The binder, a nanobody, covers a mostly helical surface of an anti-sigma factor antagonist from Chloroflexota, where charged side chains lie beside hydrophobic ones.

Target sequence: MNITVAEHVQRTVTIAIKDRFDVVTAPQLKAEVERLLDEGVVDFVIDLAATPFMDSAGMAVLVTLLRRCRMKGGNVKLVWPQAEPVQRTLTLTRFDQVFEILGR

Starting binder sequence: QVQLVESGGGLVQPGGSLRLSCVASGFSNLPPLFVEYGWFRQAPGKEREGLSRIAPDYDDETSYSDSVKGRFTISRDNAKNTVYLQMNSLKPEDTAVYYCARLELLRKRGSEYDYWGQGTQVTVSS

All structures and binding changes here are computed predictions, not laboratory observations. Numbering runs sequentially along each chain. Each mutant is compared with the template, the best design so far.

## Position 107

Say we change R to W at position 107, in CDR3. Gain, loss, or no real change in binding? A predicted loss. Neither design can be placed reliably on the target, so contacts cannot explain it. The start remains the template.

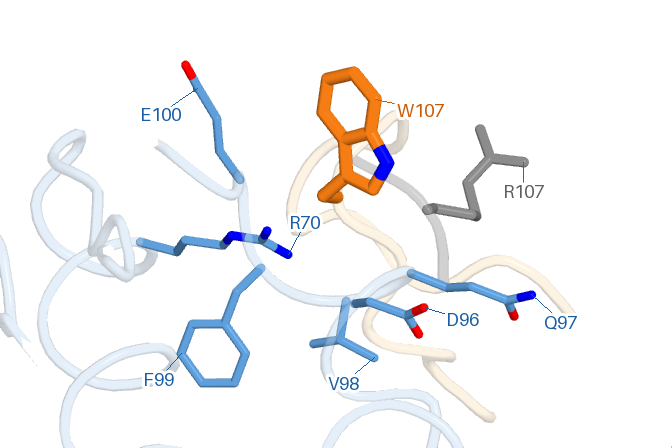
R (gray) to W (orange) at position 107, with the old binder overlaid on the new pose and target R70 and D96 to E100 in blue. Dashes in these pictures mark polar contacts in a single prediction; a bond that most other predictions lack is treated as absent in the text.

## Position 36

Does E to D at position 36, in CDR1, improve complementarity? Yes, predicted binding improves. The binder now takes a definite position, with D36 forming a salt bridge to target R67. Both side chains are acidic, so the shorter reach probably suits that arginine better. The edit is kept.

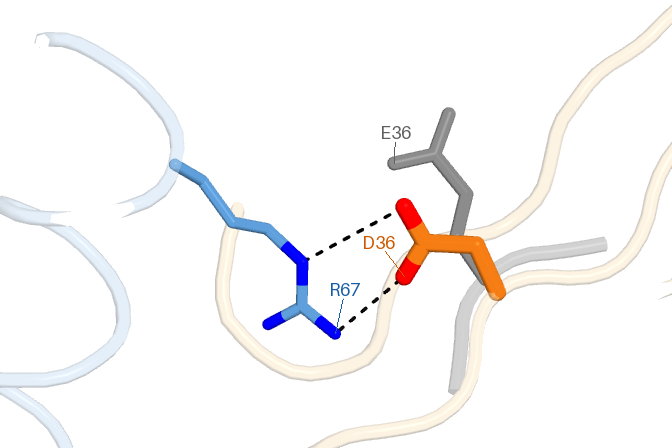
E to D at position 36, with target R67.

## Position 105

What would you expect from L to Q at position 105, in CDR3? Expect much weaker binding. L105 rests against target R67, whereas the mutant has no dependable placement. A polar amide may be a poor partner for the arginine's hydrocarbon stem.

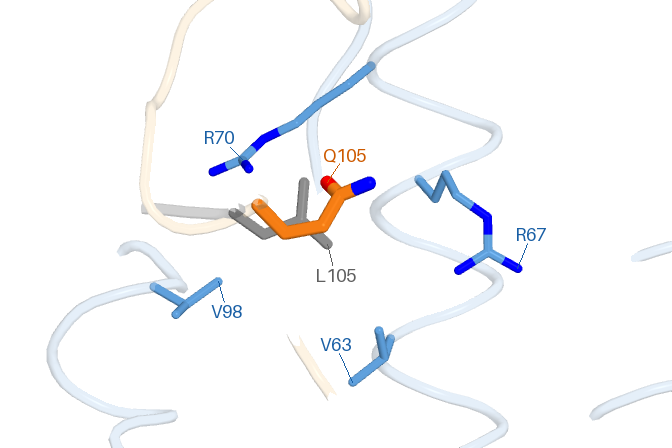
L to Q at position 105, with target V63, R67, R70 and V98.

## Position 111

Does S to Y at position 111, in CDR3, improve binding, or is it a liability? It greatly improves predicted binding. Serine makes no lasting contact, but tyrosine lies against target R67, R70 and M71, its broad ring presumably covering surface that serine cannot reach. Binder P31 also meets target R94. The edit joins the template.

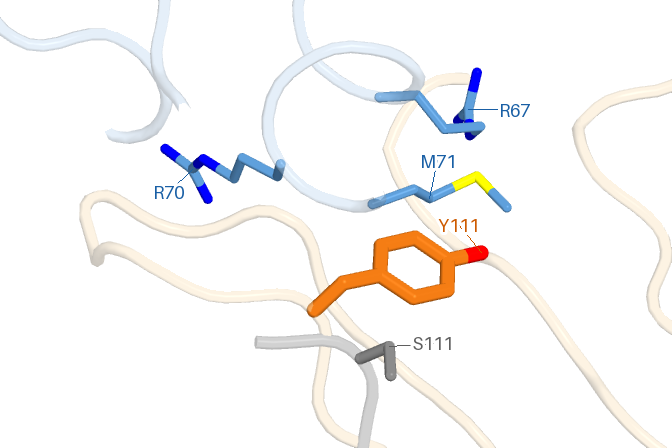
S to Y at position 111, with target R67, R70 and M71.

## Positions 106 and 109

In your view, do L to R at position 106 and R to G at position 109 make the binder stick better? Yes, modelled binding improves. Residue 106 keeps its backbone hydrogen bond to target R70, and G109 adds one where R109 had no stable contact. Glycine may let CDR3 bend closer, though neither edit is tested alone. Both carry forward.

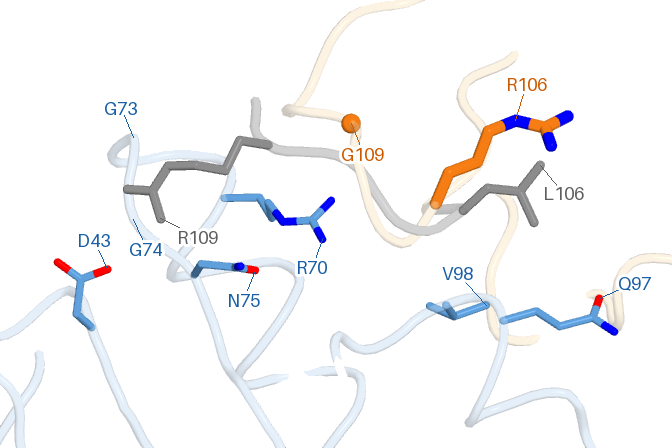
L to R at position 106 and R to G at position 109, with target residues including R70, Q97 and V98.

## Position 111 again

Could Y to S at position 111 cost the binder some grip? Yes, the predicted grip loosens sharply. Serine only grazes target R70 and leaves M71, while binder R107 stops resting on target V98 and F99. This reversal supports the ring's importance, and Y111 stays.

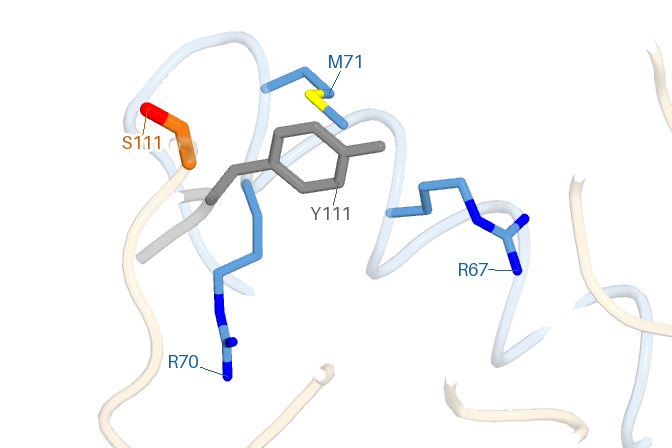
Y to S at position 111, with target R67, R70 and M71.

## Position 29

Say we change N to R at position 29, in CDR1. Gain, loss, or no real change? No real change is predicted. The hydrogen bond to target R94 uses the backbone and survives. R29 brings a positive charge near that arginine, and binder Y58 meets target A57, with no apparent net effect. The template keeps N29.

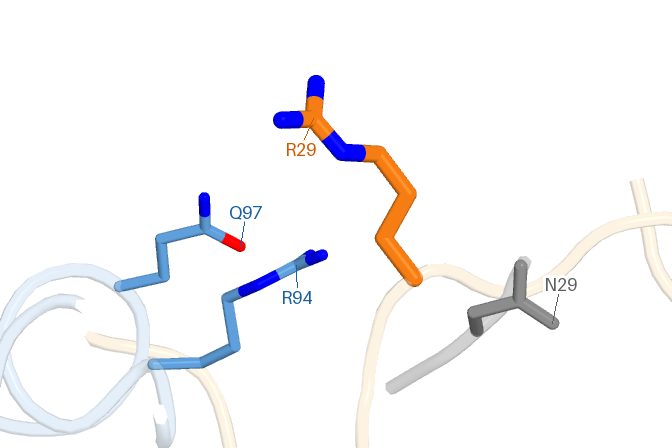
N to R at position 29, with target R94 and Q97.

## Position 34

Does F to S at position 34, in CDR1, improve complementarity? No, computed binding worsens. Phenylalanine sits against target V63, F95 and V98, while serine reaches only V98, probably leaving this hydrophobic patch poorly filled. Binder P31 and L33 gain contacts, but R107 loses some. F34 stays.

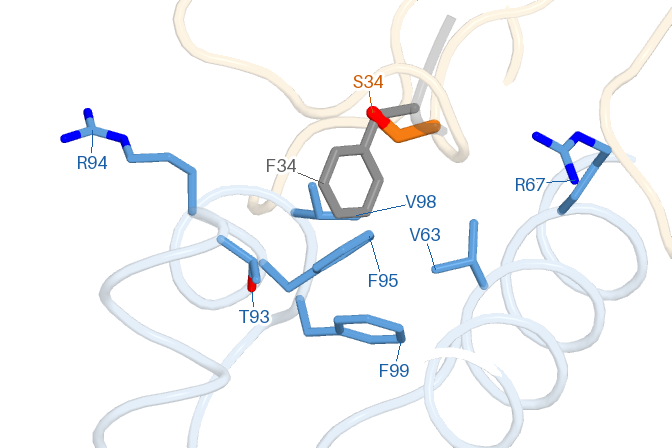
F to S at position 34, with target residues including V63, F95 and V98.

## Positions 34 and 111

What would you expect from F to E at position 34 with Y to L at position 111? Expect far weaker binding. Both contacting rings are gone, and no trustworthy complex emerges. Burying a carboxylate among hydrophobic residues is probably costly, but the two edits' effects cannot be separated.

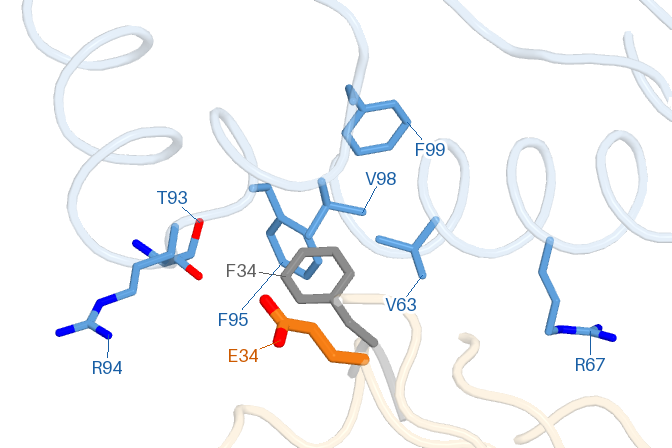
F to E at position 34, with target residues including V63, F95 and V98.

## Position 61

Is E to A at position 61, in CDR2, an improvement or a liability? Neither; it is predicted to be neutral. E61 merely brushes target R68, so alanine seems to give up little by losing touch. Binder L105 also loses contact with target R67. The edit is not kept.

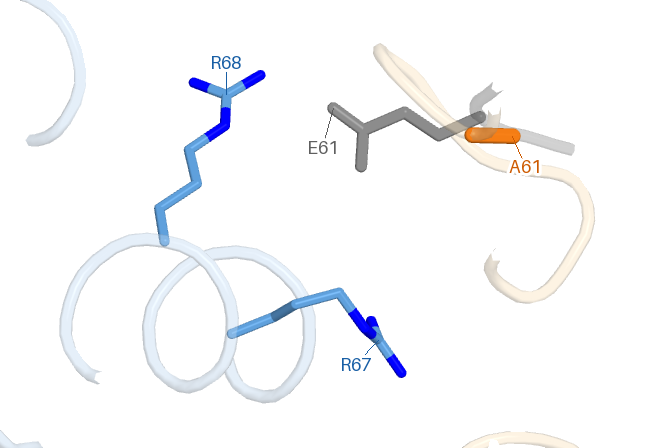
E to A at position 61, with target R67 and R68.

## Positions 34 and 111 again

Would you say F to I at position 34 with Y to D at position 111 makes the binder stick better? No, predicted binding is far worse, and the binder's placement becomes uncertain. Isoleucine is hydrophobic but branched, and aspartate lacks the flat face that tyrosine lays on target R70 and M71. Either edit or both may be responsible.

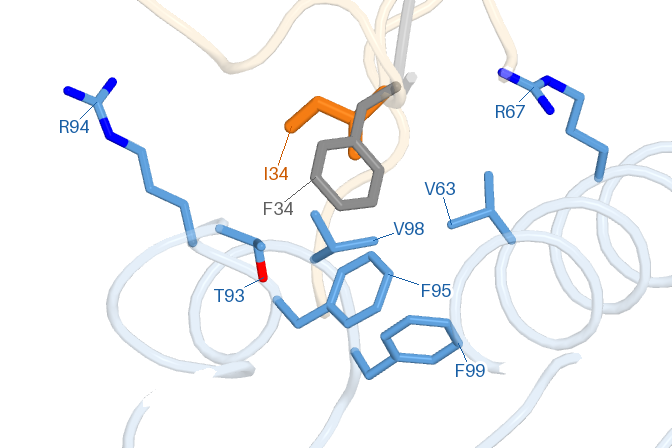
F to I at position 34, with target residues including V63, F95 and V98.

## Positions 33 and 105

Could L to P at position 33, in CDR1, with L to F at position 105 cost some grip? Yes, the modelled grip loosens. P33 preserves leucine's contacts with target V63 and R67. F105 keeps target R67 but trades L66 for R70, while binder R107 shifts its packing from target V98 and F99 to Q97. The bulkier ring may disturb CDR3, though proline could also contribute.

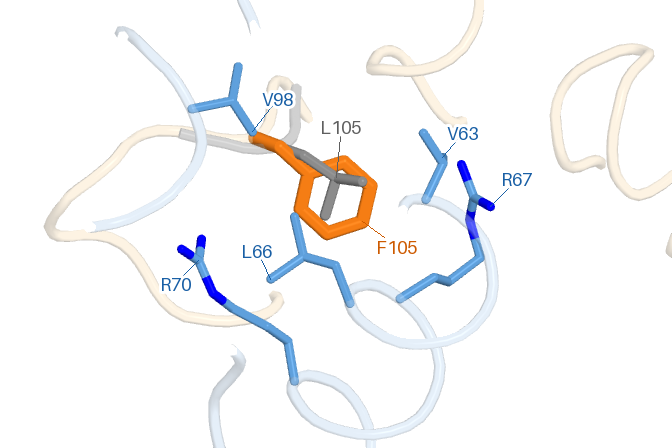
L to F at position 105, with target residues including L66, R67 and R70.

## Positions 34 and 53

Say we combine F to L at position 34 with R to M at position 53, in CDR2. Gain, loss, or no real change? A large predicted loss. L34 holds target V63 and V98 but misses F95. M53 removes a positive charge near target R67, yet gives up R53's contact with target M71. Other contacts rearrange, including a new salt bridge from binder D57 to target K30. The combined loss of packing plausibly outweighs these gains.

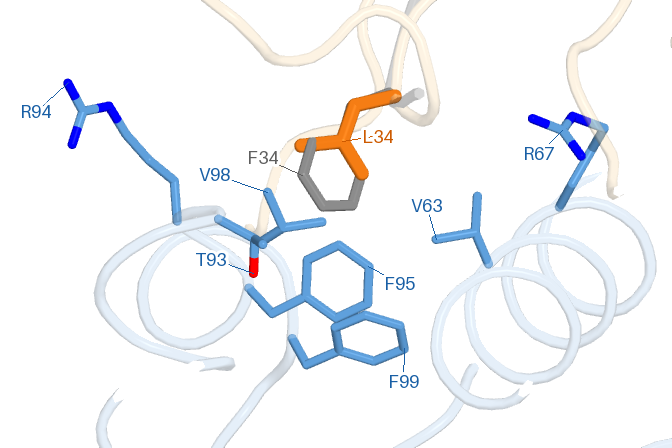
F to L at position 34, with target residues including V63, F95 and V98.

## Position 36 again

Does D to W at position 36 improve complementarity? No, predicted binding worsens greatly, and no reliable arrangement is found. Tryptophan cannot form aspartate's salt bridge to target R67, and its bulk may crowd the site.

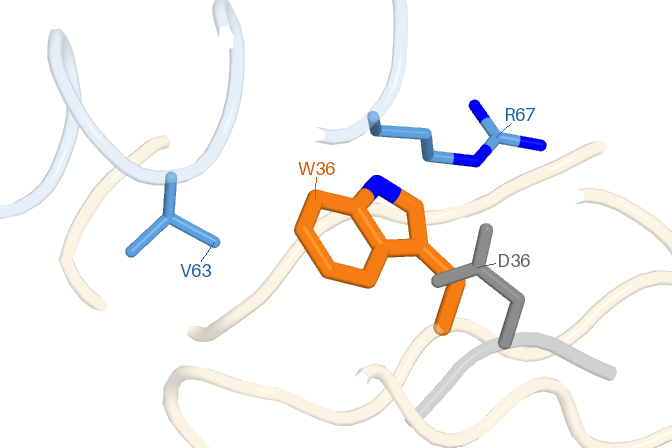
D to W at position 36, with target V63 and R67.

## Positions 106 and 111

What would you expect from R to Y at position 106 with Y to R at position 111? Expect much weaker binding. R111 retains target M71 but not R70, binder residues 106 and 109 lose their backbone hydrogen bonds to R70, and binder R107 loses contacts too. Repulsion between R111 and target R70 is possible, but Y106 may share the blame.

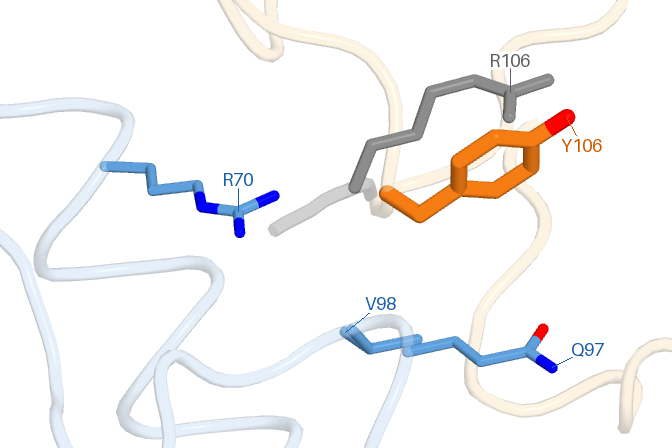
R to Y at position 106, with target R70, Q97 and V98.

## Positions 33 and 34

Does L to N at position 33 with F to H at position 34 improve binding, or is it a liability? The pair is a predicted liability. N33 keeps the backbone hydrogen bond to target R67 and touches F95, while H34 bonds to the backbone of target T93 and lies against R94 and F95. Neither covers target V63 or V98, suggesting that the new polar contacts do not repay the lost hydrophobic ones.

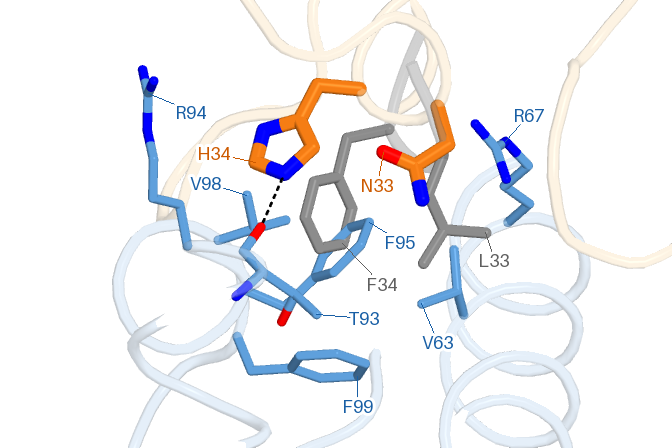
L to N at position 33 and F to H at position 34, with target residues including V63, T93 and F95.

## What the target wants

The best design carries E to D at position 36, L to R at position 106, R to G at position 109 and S to Y at position 111. It is predicted to bind far better than the start, with a confidently modelled interface.

Final binder sequence: QVQLVESGGGLVQPGGSLRLSCVASGFSNLPPLFVDYGWFRQAPGKEREGLSRIAPDYDDETSYSDSVKGRFTISRDNAKNTVYLQMNSLKPEDTAVYYCARLELRRKGGYEYDYWGQGTQVTVSS

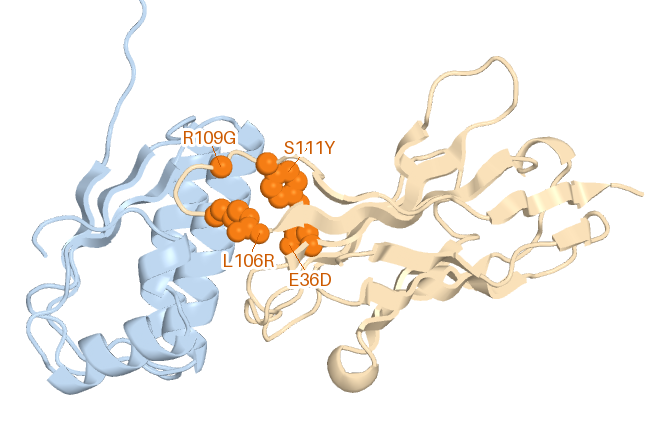
The whole final complex, with the target pale blue, the binder pale orange and side chains that differ from the start as orange spheres.

The predictions favor a short acid at binder position 36 and a leucine at 105, both against target R67. They also favor phenylalanine at 34 on target V63, F95 and V98, and tyrosine at 111 over target R70 and M71. The binder backbone at 106, 107 and 109 hydrogen bonds to target R70, while binder R107 runs along target D96 to E100. Positions 29 and 61 tolerate the edits tried.

The predictions disfavor tryptophan at 36 or 107, glutamine at 105, and trading the rings at 34 and 111 for small polar side chains. Aliphatic or charged replacements for those rings also fare poorly, though they appear only in paired edits.